# Shaping a minibinder for a streptococcal phosphatase

Our target is a phosphatase/phosphohexomutase from Streptococcus. The site we are looking at is a mostly helical surface, bordered by loops, where aromatic side chains lie among charged ones.

Here is the target sequence: MAYKSIIFDMDGVLFETEDYYYQRRFAFLKSKGISLEHLNPLVFVGARSSQIWSLILGDDMGKWDIPKLEADYADFKSLHPTPYGDCVFEEAKEVIPFLKEAGFSLAVASNTDLDEVKRALTESGLLSYFDRVFSATDCEACKPHPAVYEKACQALGNLKSETLVIEDSQLGIAAGVAAGLTVWAIEDKKWGVDQSQASQRIKNVGELREKLK

And here is our starting minibinder, 68 residues long: SERLRRFYADLLSTIARLESAGAPPRQVRQSLYARFFAALDQAPPSQKDGVRKIFWKILHAYYRRQRQ

The two are predicted to dock like this:
């Protein structure tokens, strides 16, 4: 067995959250009378917060109070918190306990705030299986910066060559590669994400059971 | 409960109708989410967990078919 450590991204790897995030934003914008039918959904998956309004509104940006719109969206999100217990992939619920029992050192490394990462793992019953949990928001920079993966790899205590990263996004794959780690990607069928920097694709995390022996 | 049974049936009939019409997977998922948020808003607190469980069960089954 070549690997001793496995570091998981959270969103889109352990939880079906990217579609939820998109659809929640879609619902909010519809309530404001803002059409999304002209936009590539990938815009919302990868866009930075400061850029999203210019992409959505285009020439209409001056017609809106952007700080007010952001505040209203934050309120909307608080009424519709991510239901992690319902979003968790069934494959993750099966494979994570198996990998822990098999002796792998396990961590989560996410661009999502640490409190939310912990809530997600708690609501899905997975927290106790992870040796360490990290948020890139507590690091020098978020993905694609390698800091969160470097920190997780160091904390798990195995060699970079013994460490596998499981990702789904272009930014996250880039972060793992920049950390000098092997990266496998959860095959993307929904968004058209460029996963070409990953060394292998898998259909879902459940395949780790067979692929890792 | 009758509300939860109707919601279940509504989601399945929506998938069948849209797939029969050749709708792309993104359109199917968007329609399912719209019905989910509406049902969640209308349901009394005691039924909201049931609405969530039905929705995620159906969406996960649909998603698995689309992945291979």
């Amino acid at each position: 067995m070549a690997y001793k450590s496995i570091i998981f991204d959270m969103d889109g790897v352990l939880f079906e959250t990217e579609d939820y995030y998109y659809q929640r934003r879609f619902a909010f914008l519809k309530s404001k009378g803002i059409s999304l039918e002209h936009l590539n959904p990938l815009v919302f998956v990868g866009a930075r917060s400061s850029q999203i309004w210019s992409l959505i509104l285009g020439d209409d940006m001056g017609k809106w109070d952007i700080p007010k719109l952001e505040a209203d969206y934050a309120d909307f999100k608080s009424l519709h918190p991510t239901p992690y217990g319902d979003c968790v992939f069934e494959e993750a619920k099966e494979v994570i306990p198996f990998l822990k029992e098999a002796g792998f050192s396990l961590a989560v490394a996410s661009n999502t705030d640490l409190d939310e990462v912990k809530r997600a793992l708690t609501e899905s019953g997975l927290l106790s299986y992870f040796d360490r949990v990290f948020s890139a928001t507590d690091c020098e920079a978020c993905k694609p910066h390698p800091a969160v993966y470097e920190k997780a790899c160091q904390a798990l205590g195995n060699l970079k060559s013994e460490t596998l990263v499981i990702e789904d996004s272009q930014l996250g794959i880039a972060a793992g590669v920049a950390a000098g780690l092997t990266v496998w990607a959860i095959e993307d069928k929904k968004w058209g994400v460029d996963q070409s920097q990953a060394s292998q694709r898998i259909k879902n995390v459940g395949e780790l059971r067979e692929k890792l022996k | 409960s009758e509300r939860l049974r109707r919601f279940y049936a509504d989601l399945l009939s929506t998938i069948a109708r849209l797939e029969s019409a050749g709708a792309p997977p993104r359109q199917v998922r968007q329609s399912l989410y719209a019905r989910f948020f509406a049902a969640l808003d209308q349901a009394p607190p005691s039924q909201k967990d049931g609405v969530r469980k039905i929705f995620w069960k159906i969406l996960h089954a649909y998603y698995r078919r689309q992945r291979q």

The binder presents its second helix to the target's D19, Y20, Q23, R24 and F26, while its third helix reaches the target's P83, D86 and C87. Every structure and outcome here is computed rather than measured, with designs judged at their predicted interface. Each trial makes one replacement in the best binder so far, which we call the baseline.

## Arginines near the target's aspartates

We begin on helix 2. With R29Y applied, binding to the target is predicted to be greatly reduced. The binder's R29 forms a salt bridge with target D19 and rests against target K190; with tyrosine there, the binder cannot be placed reliably. Losing the positive partner for D19 is a likely cause, and we keep the arginine.

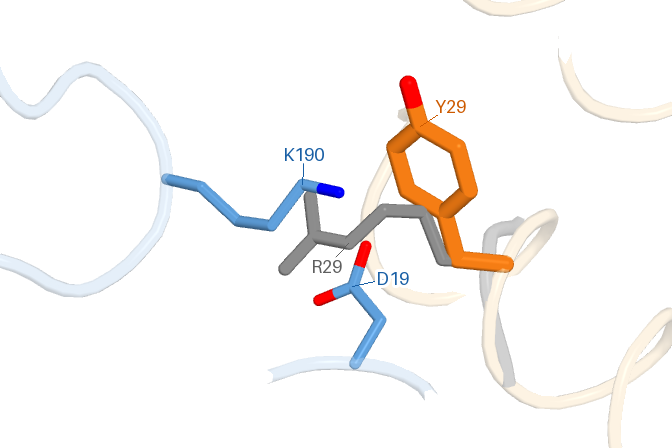
R29Y beside target D19 and K190, with the old side chain in gray, the new one in orange and target residues in blue. Each close-up shows one of several predicted models, with close polar atoms joined by dashes; the text counts only contacts that most of the models share.

When R52V is applied on helix 3, the modelled association weakens sharply. The binder's R52 only grazes target D86, yet the valine variant has no dependable docking position. So light a contact hardly explains the loss, though longer-range attraction to the aspartate may matter. R52 stays.

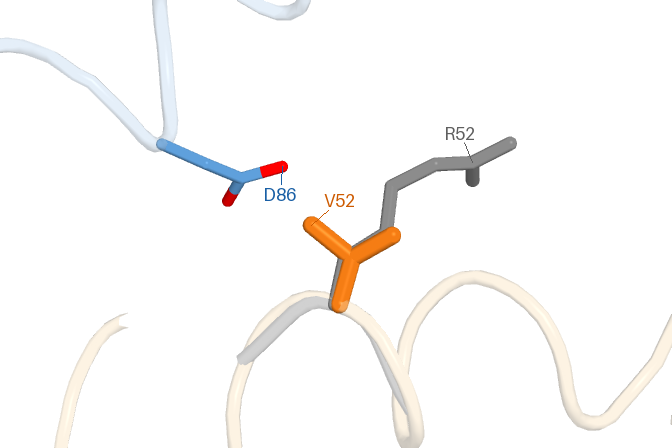
R52V near target D86, with the variant laid onto the baseline's pose.

## The middle of helix 2

For Y33M, the prediction is strongly unfavorable. The binder's Y33 lies against target D19, Y20 and Q23, and methionine leaves the arrangement of the complex uncertain. A flexible chain, although hydrophobic, probably cannot stand in for a flat ring here.

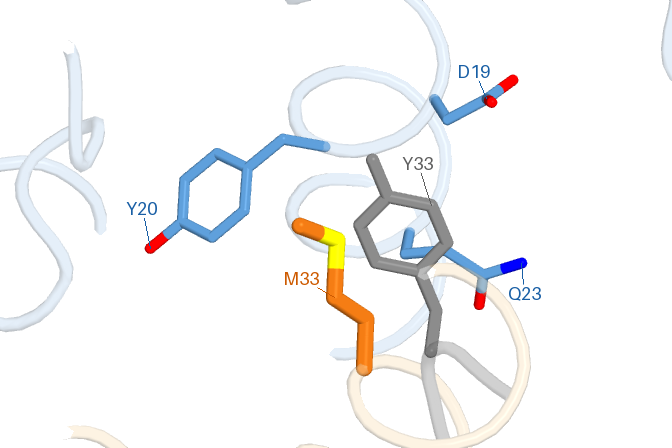
Y33M with target D19, Y20 and Q23.

Against the unchanged baseline, the Y33Q variant loses heavily on predicted affinity. Again we give up the ring that meets target D19, Y20 and Q23, and no trustworthy complex emerges. Glutamine can form hydrogen bonds, as tyrosine can, but that seems insufficient. We stay with the starting design.

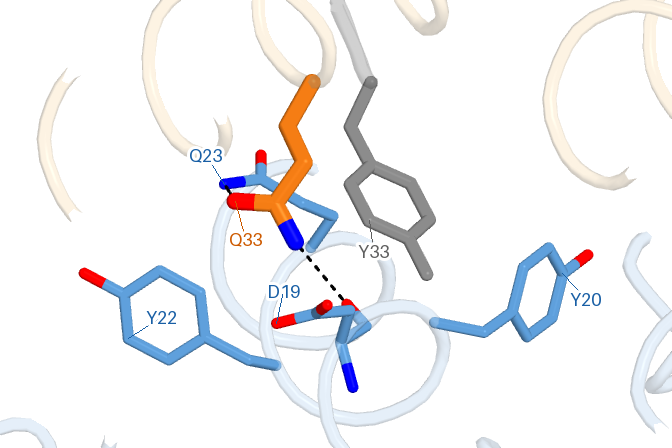
Y33Q with target D19, Y20, Y22 and Q23.

## The patch around target Y20 and P83

Following W56F on helix 3, this binder is expected to bind more strongly. Phenylalanine touches the same target residues as tryptophan: Y20, P83, D86 and C87. Elsewhere, the binder's Y63 gains a hydrogen bond to target D19. Perhaps the smaller ring lets the helix settle more comfortably. W56F enters the baseline.

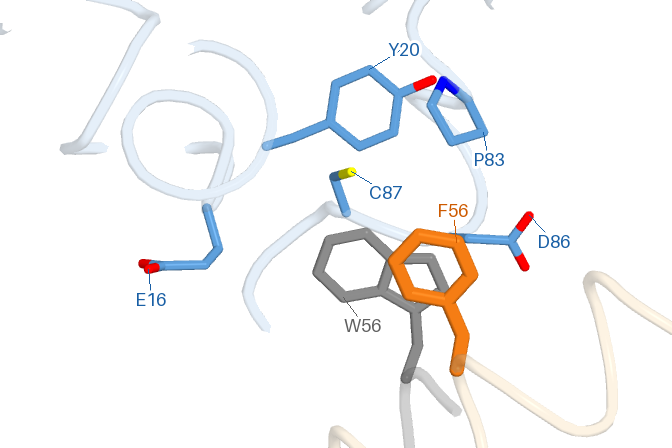
W56F among target E16, Y20, P83, D86 and C87.

With F56N applied, computed binding falls steeply. The binder's F56 covers target Y20, P83, D86 and C87, whereas the asparagine variant finds no convincing fit. A small amide is presumably too short and polar for a patch that accommodates either aromatic side chain. We retain F56.

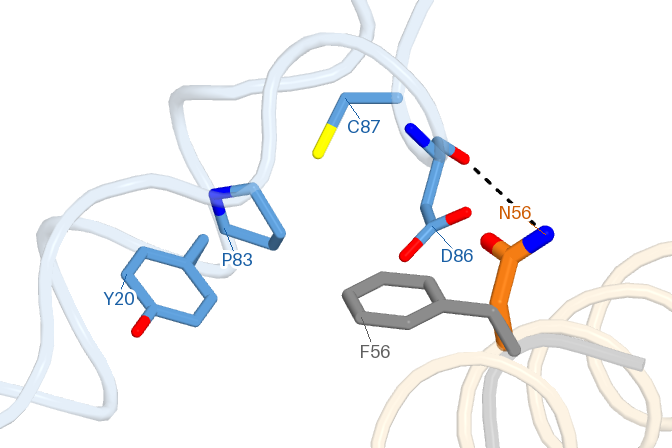
F56N among target Y20, P83, D86 and C87.

## Around the rim

When Q42S is applied on helix 2, predicted binding persists about unchanged. Neither side chain makes lasting contact with the target, which probably explains the indifference. The binder's Y63 picks up contact with target K190, to no clear benefit, and the baseline keeps Q42.

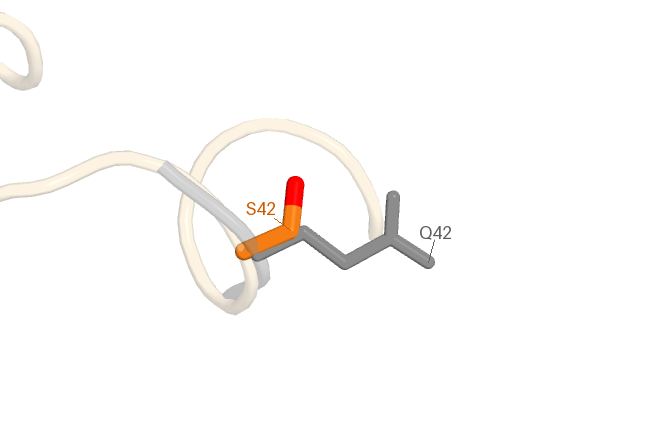
Q42S, with no target residue close enough to be drawn.

For R52E, the computed effect is strongly unfavorable. In this baseline the binder's R52 just brushes target P83 and D86; with glutamate, the binder's placement becomes unclear. Repulsion from D86 is plausible, but valine also fares badly, so the shared problem may be losing arginine's charge and reach. We keep R52.

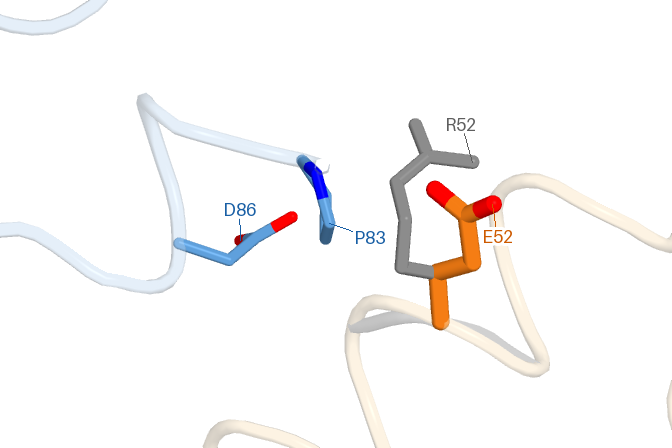
R52E near target P83 and D86, with the variant laid onto the baseline's pose.

## Facing target D19 and Q23

Against the baseline, the Y33F variant wins on predicted affinity. The binder's Y33 currently contacts target Y20 and Q23, and phenylalanine adds target D19. The binder's R29 also nestles against D19, and its R67 gains a salt bridge with target E16. Recalling methionine and glutamine, we can infer that this position needs the ring and does better without the hydroxyl. We carry Y33F forward.

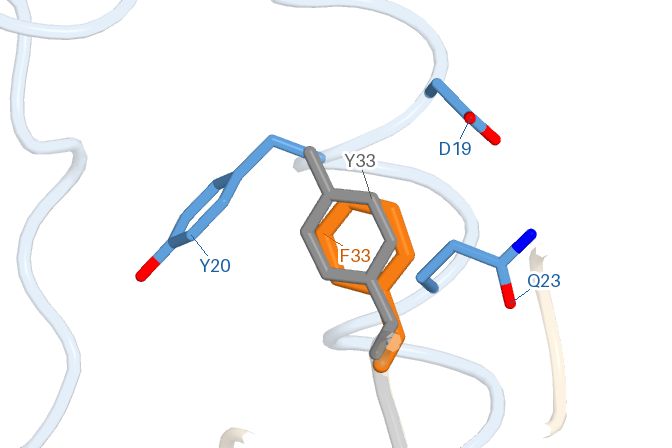
Y33F with target D19, Y20 and Q23.

Following R29V, the binder is modelled as binding far more weakly. Arginine lies against target D19 and pairs with its charge, while valine merely skims target Q23. Both tyrosine and valine remove the charge, which points to the salt bridge as the important feature. R29 remains.

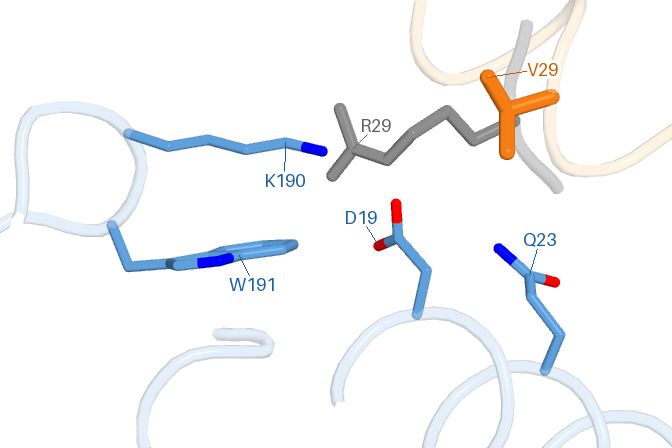
R29V with target D19, Q23, K190 and W191.

## Along helix 2

With D41L applied, binding is expected to be reduced. The binder's D41 makes a hydrogen bond with target H80, whereas leucine leans on target L79. The binder's R29 also loses its close packing with target D19. The new hydrophobic contact apparently does not repay those losses, so we keep D41.

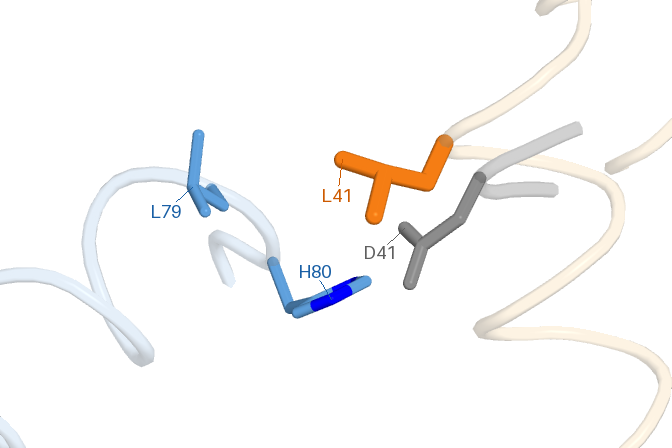
D41L beside target L79 and H80.

When A34L is applied, the predicted association strengthens. Alanine has no consistent contact here, but leucine reaches target F26, A27 and K30. It probably fills unused space against a ring, a methyl group and the hydrocarbon stretch of a lysine. A34L joins the baseline.

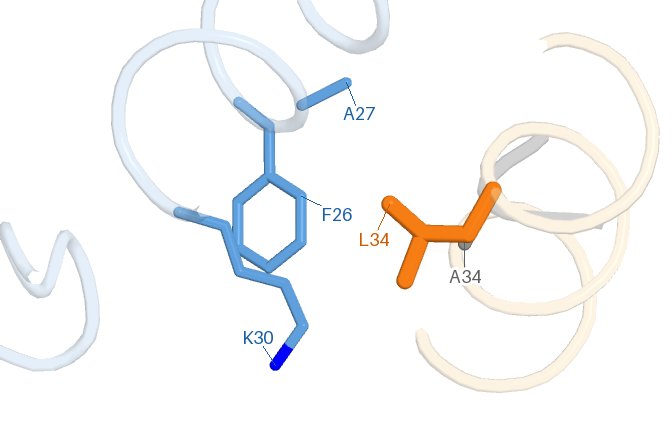
A34L with target F26, A27 and K30.

For R26L, the prediction is favorable. In the starting design the binder's R26 hydrogen-bonds to the backbone of target K190, but by now it only brushes target Y22 and P41. Leucine sits against that tyrosine, and the binder's R52 gains a salt bridge with target D86. A compact nonpolar side chain seems better suited to this aromatic neighbor, and we adopt it.

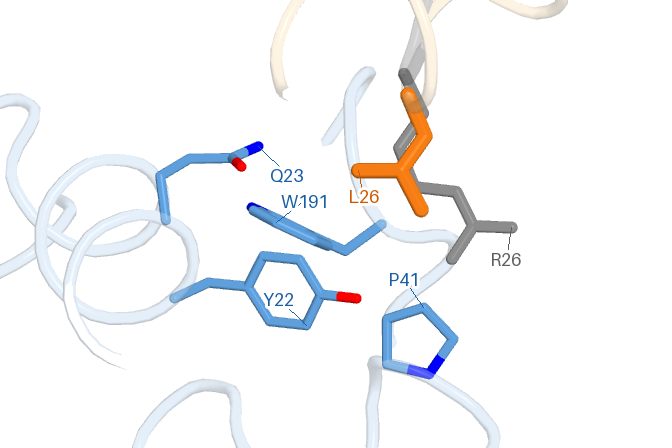
R26L with target Y22, Q23, P41 and W191.

## The start of helix 2 and its loop

Against the baseline, the P24S variant roughly ties on computed affinity. Neither proline nor serine engages the target steadily from this loop. The binder's K53 loses its salt bridge with target D86 at little apparent cost, which the contacts do not explain. We leave P24 in place.

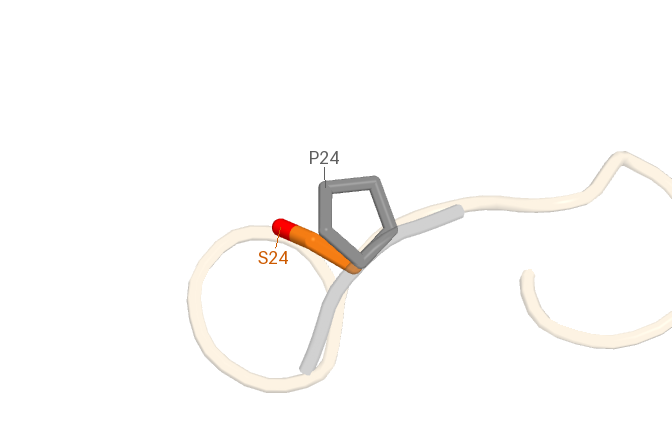
P24S, with no target residue near enough to be drawn.

Following R29Y on the current baseline, the binder is predicted to bind much more weakly. Arginine's close contact and salt bridge with target D19 give way to a complex with no well-defined arrangement. The improvements elsewhere seem unable to compensate for that charge pair, and R29 stays.

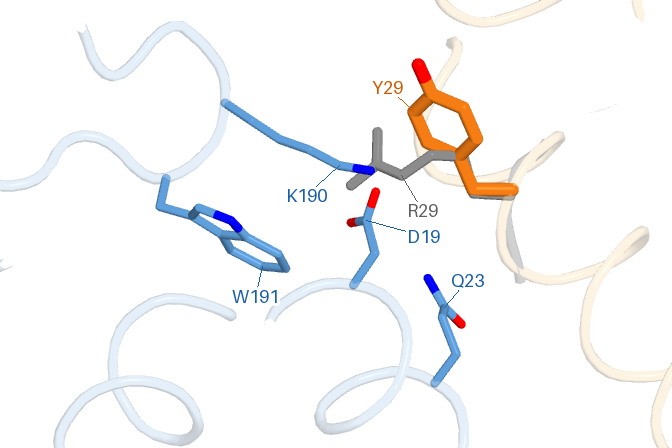
R29Y with target D19, Q23, K190 and W191.

## The whole interface

The best design combines R26L, Y33F, A34L and W56F. It ranks far above the start, and its interface is predicted with confidence.

Here is its sequence: SERLRRFYADLLSTIARLESAGAPPLQVRQSLFLRFFAALDQAPPSQKDGVRKIFFKILHAYYRRQRQ

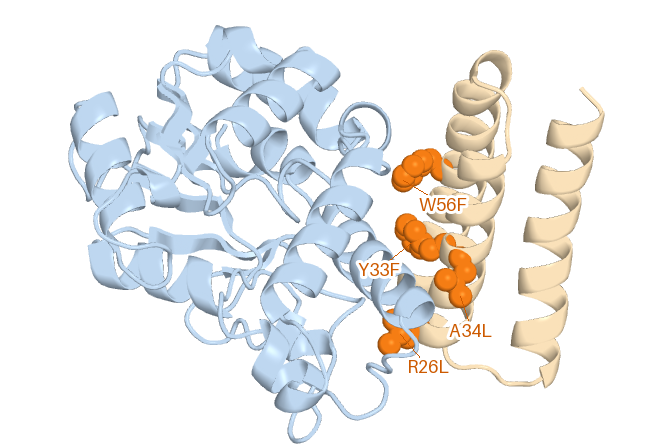
The final complex, with the target in pale blue, the binder in pale orange and the side chains from R26L, Y33F, A34L and W56F as orange spheres.

So what does this target want from a binder? The predictions favor a nonpolar center, with phenylalanines at binder positions 33 and 56, both meeting target Y20. They also favor leucines at binder positions 26 and 34, against target Y22 and F26 respectively. The binder's F37 and Y63 contribute contacts too, although no trial tests them.

Around that center, the predictions favor matched polar partners: binder R29 with target D19, binder R52 with target D86, and binder D41 with target H80. Binder positions 24 and 42 tolerate serine without gaining from it. What we should avoid, on this evidence, is removing either of those arginines, giving up the ring at binder position 33 or 56, or trading the hydrogen bond of binder D41 for a leucine contact.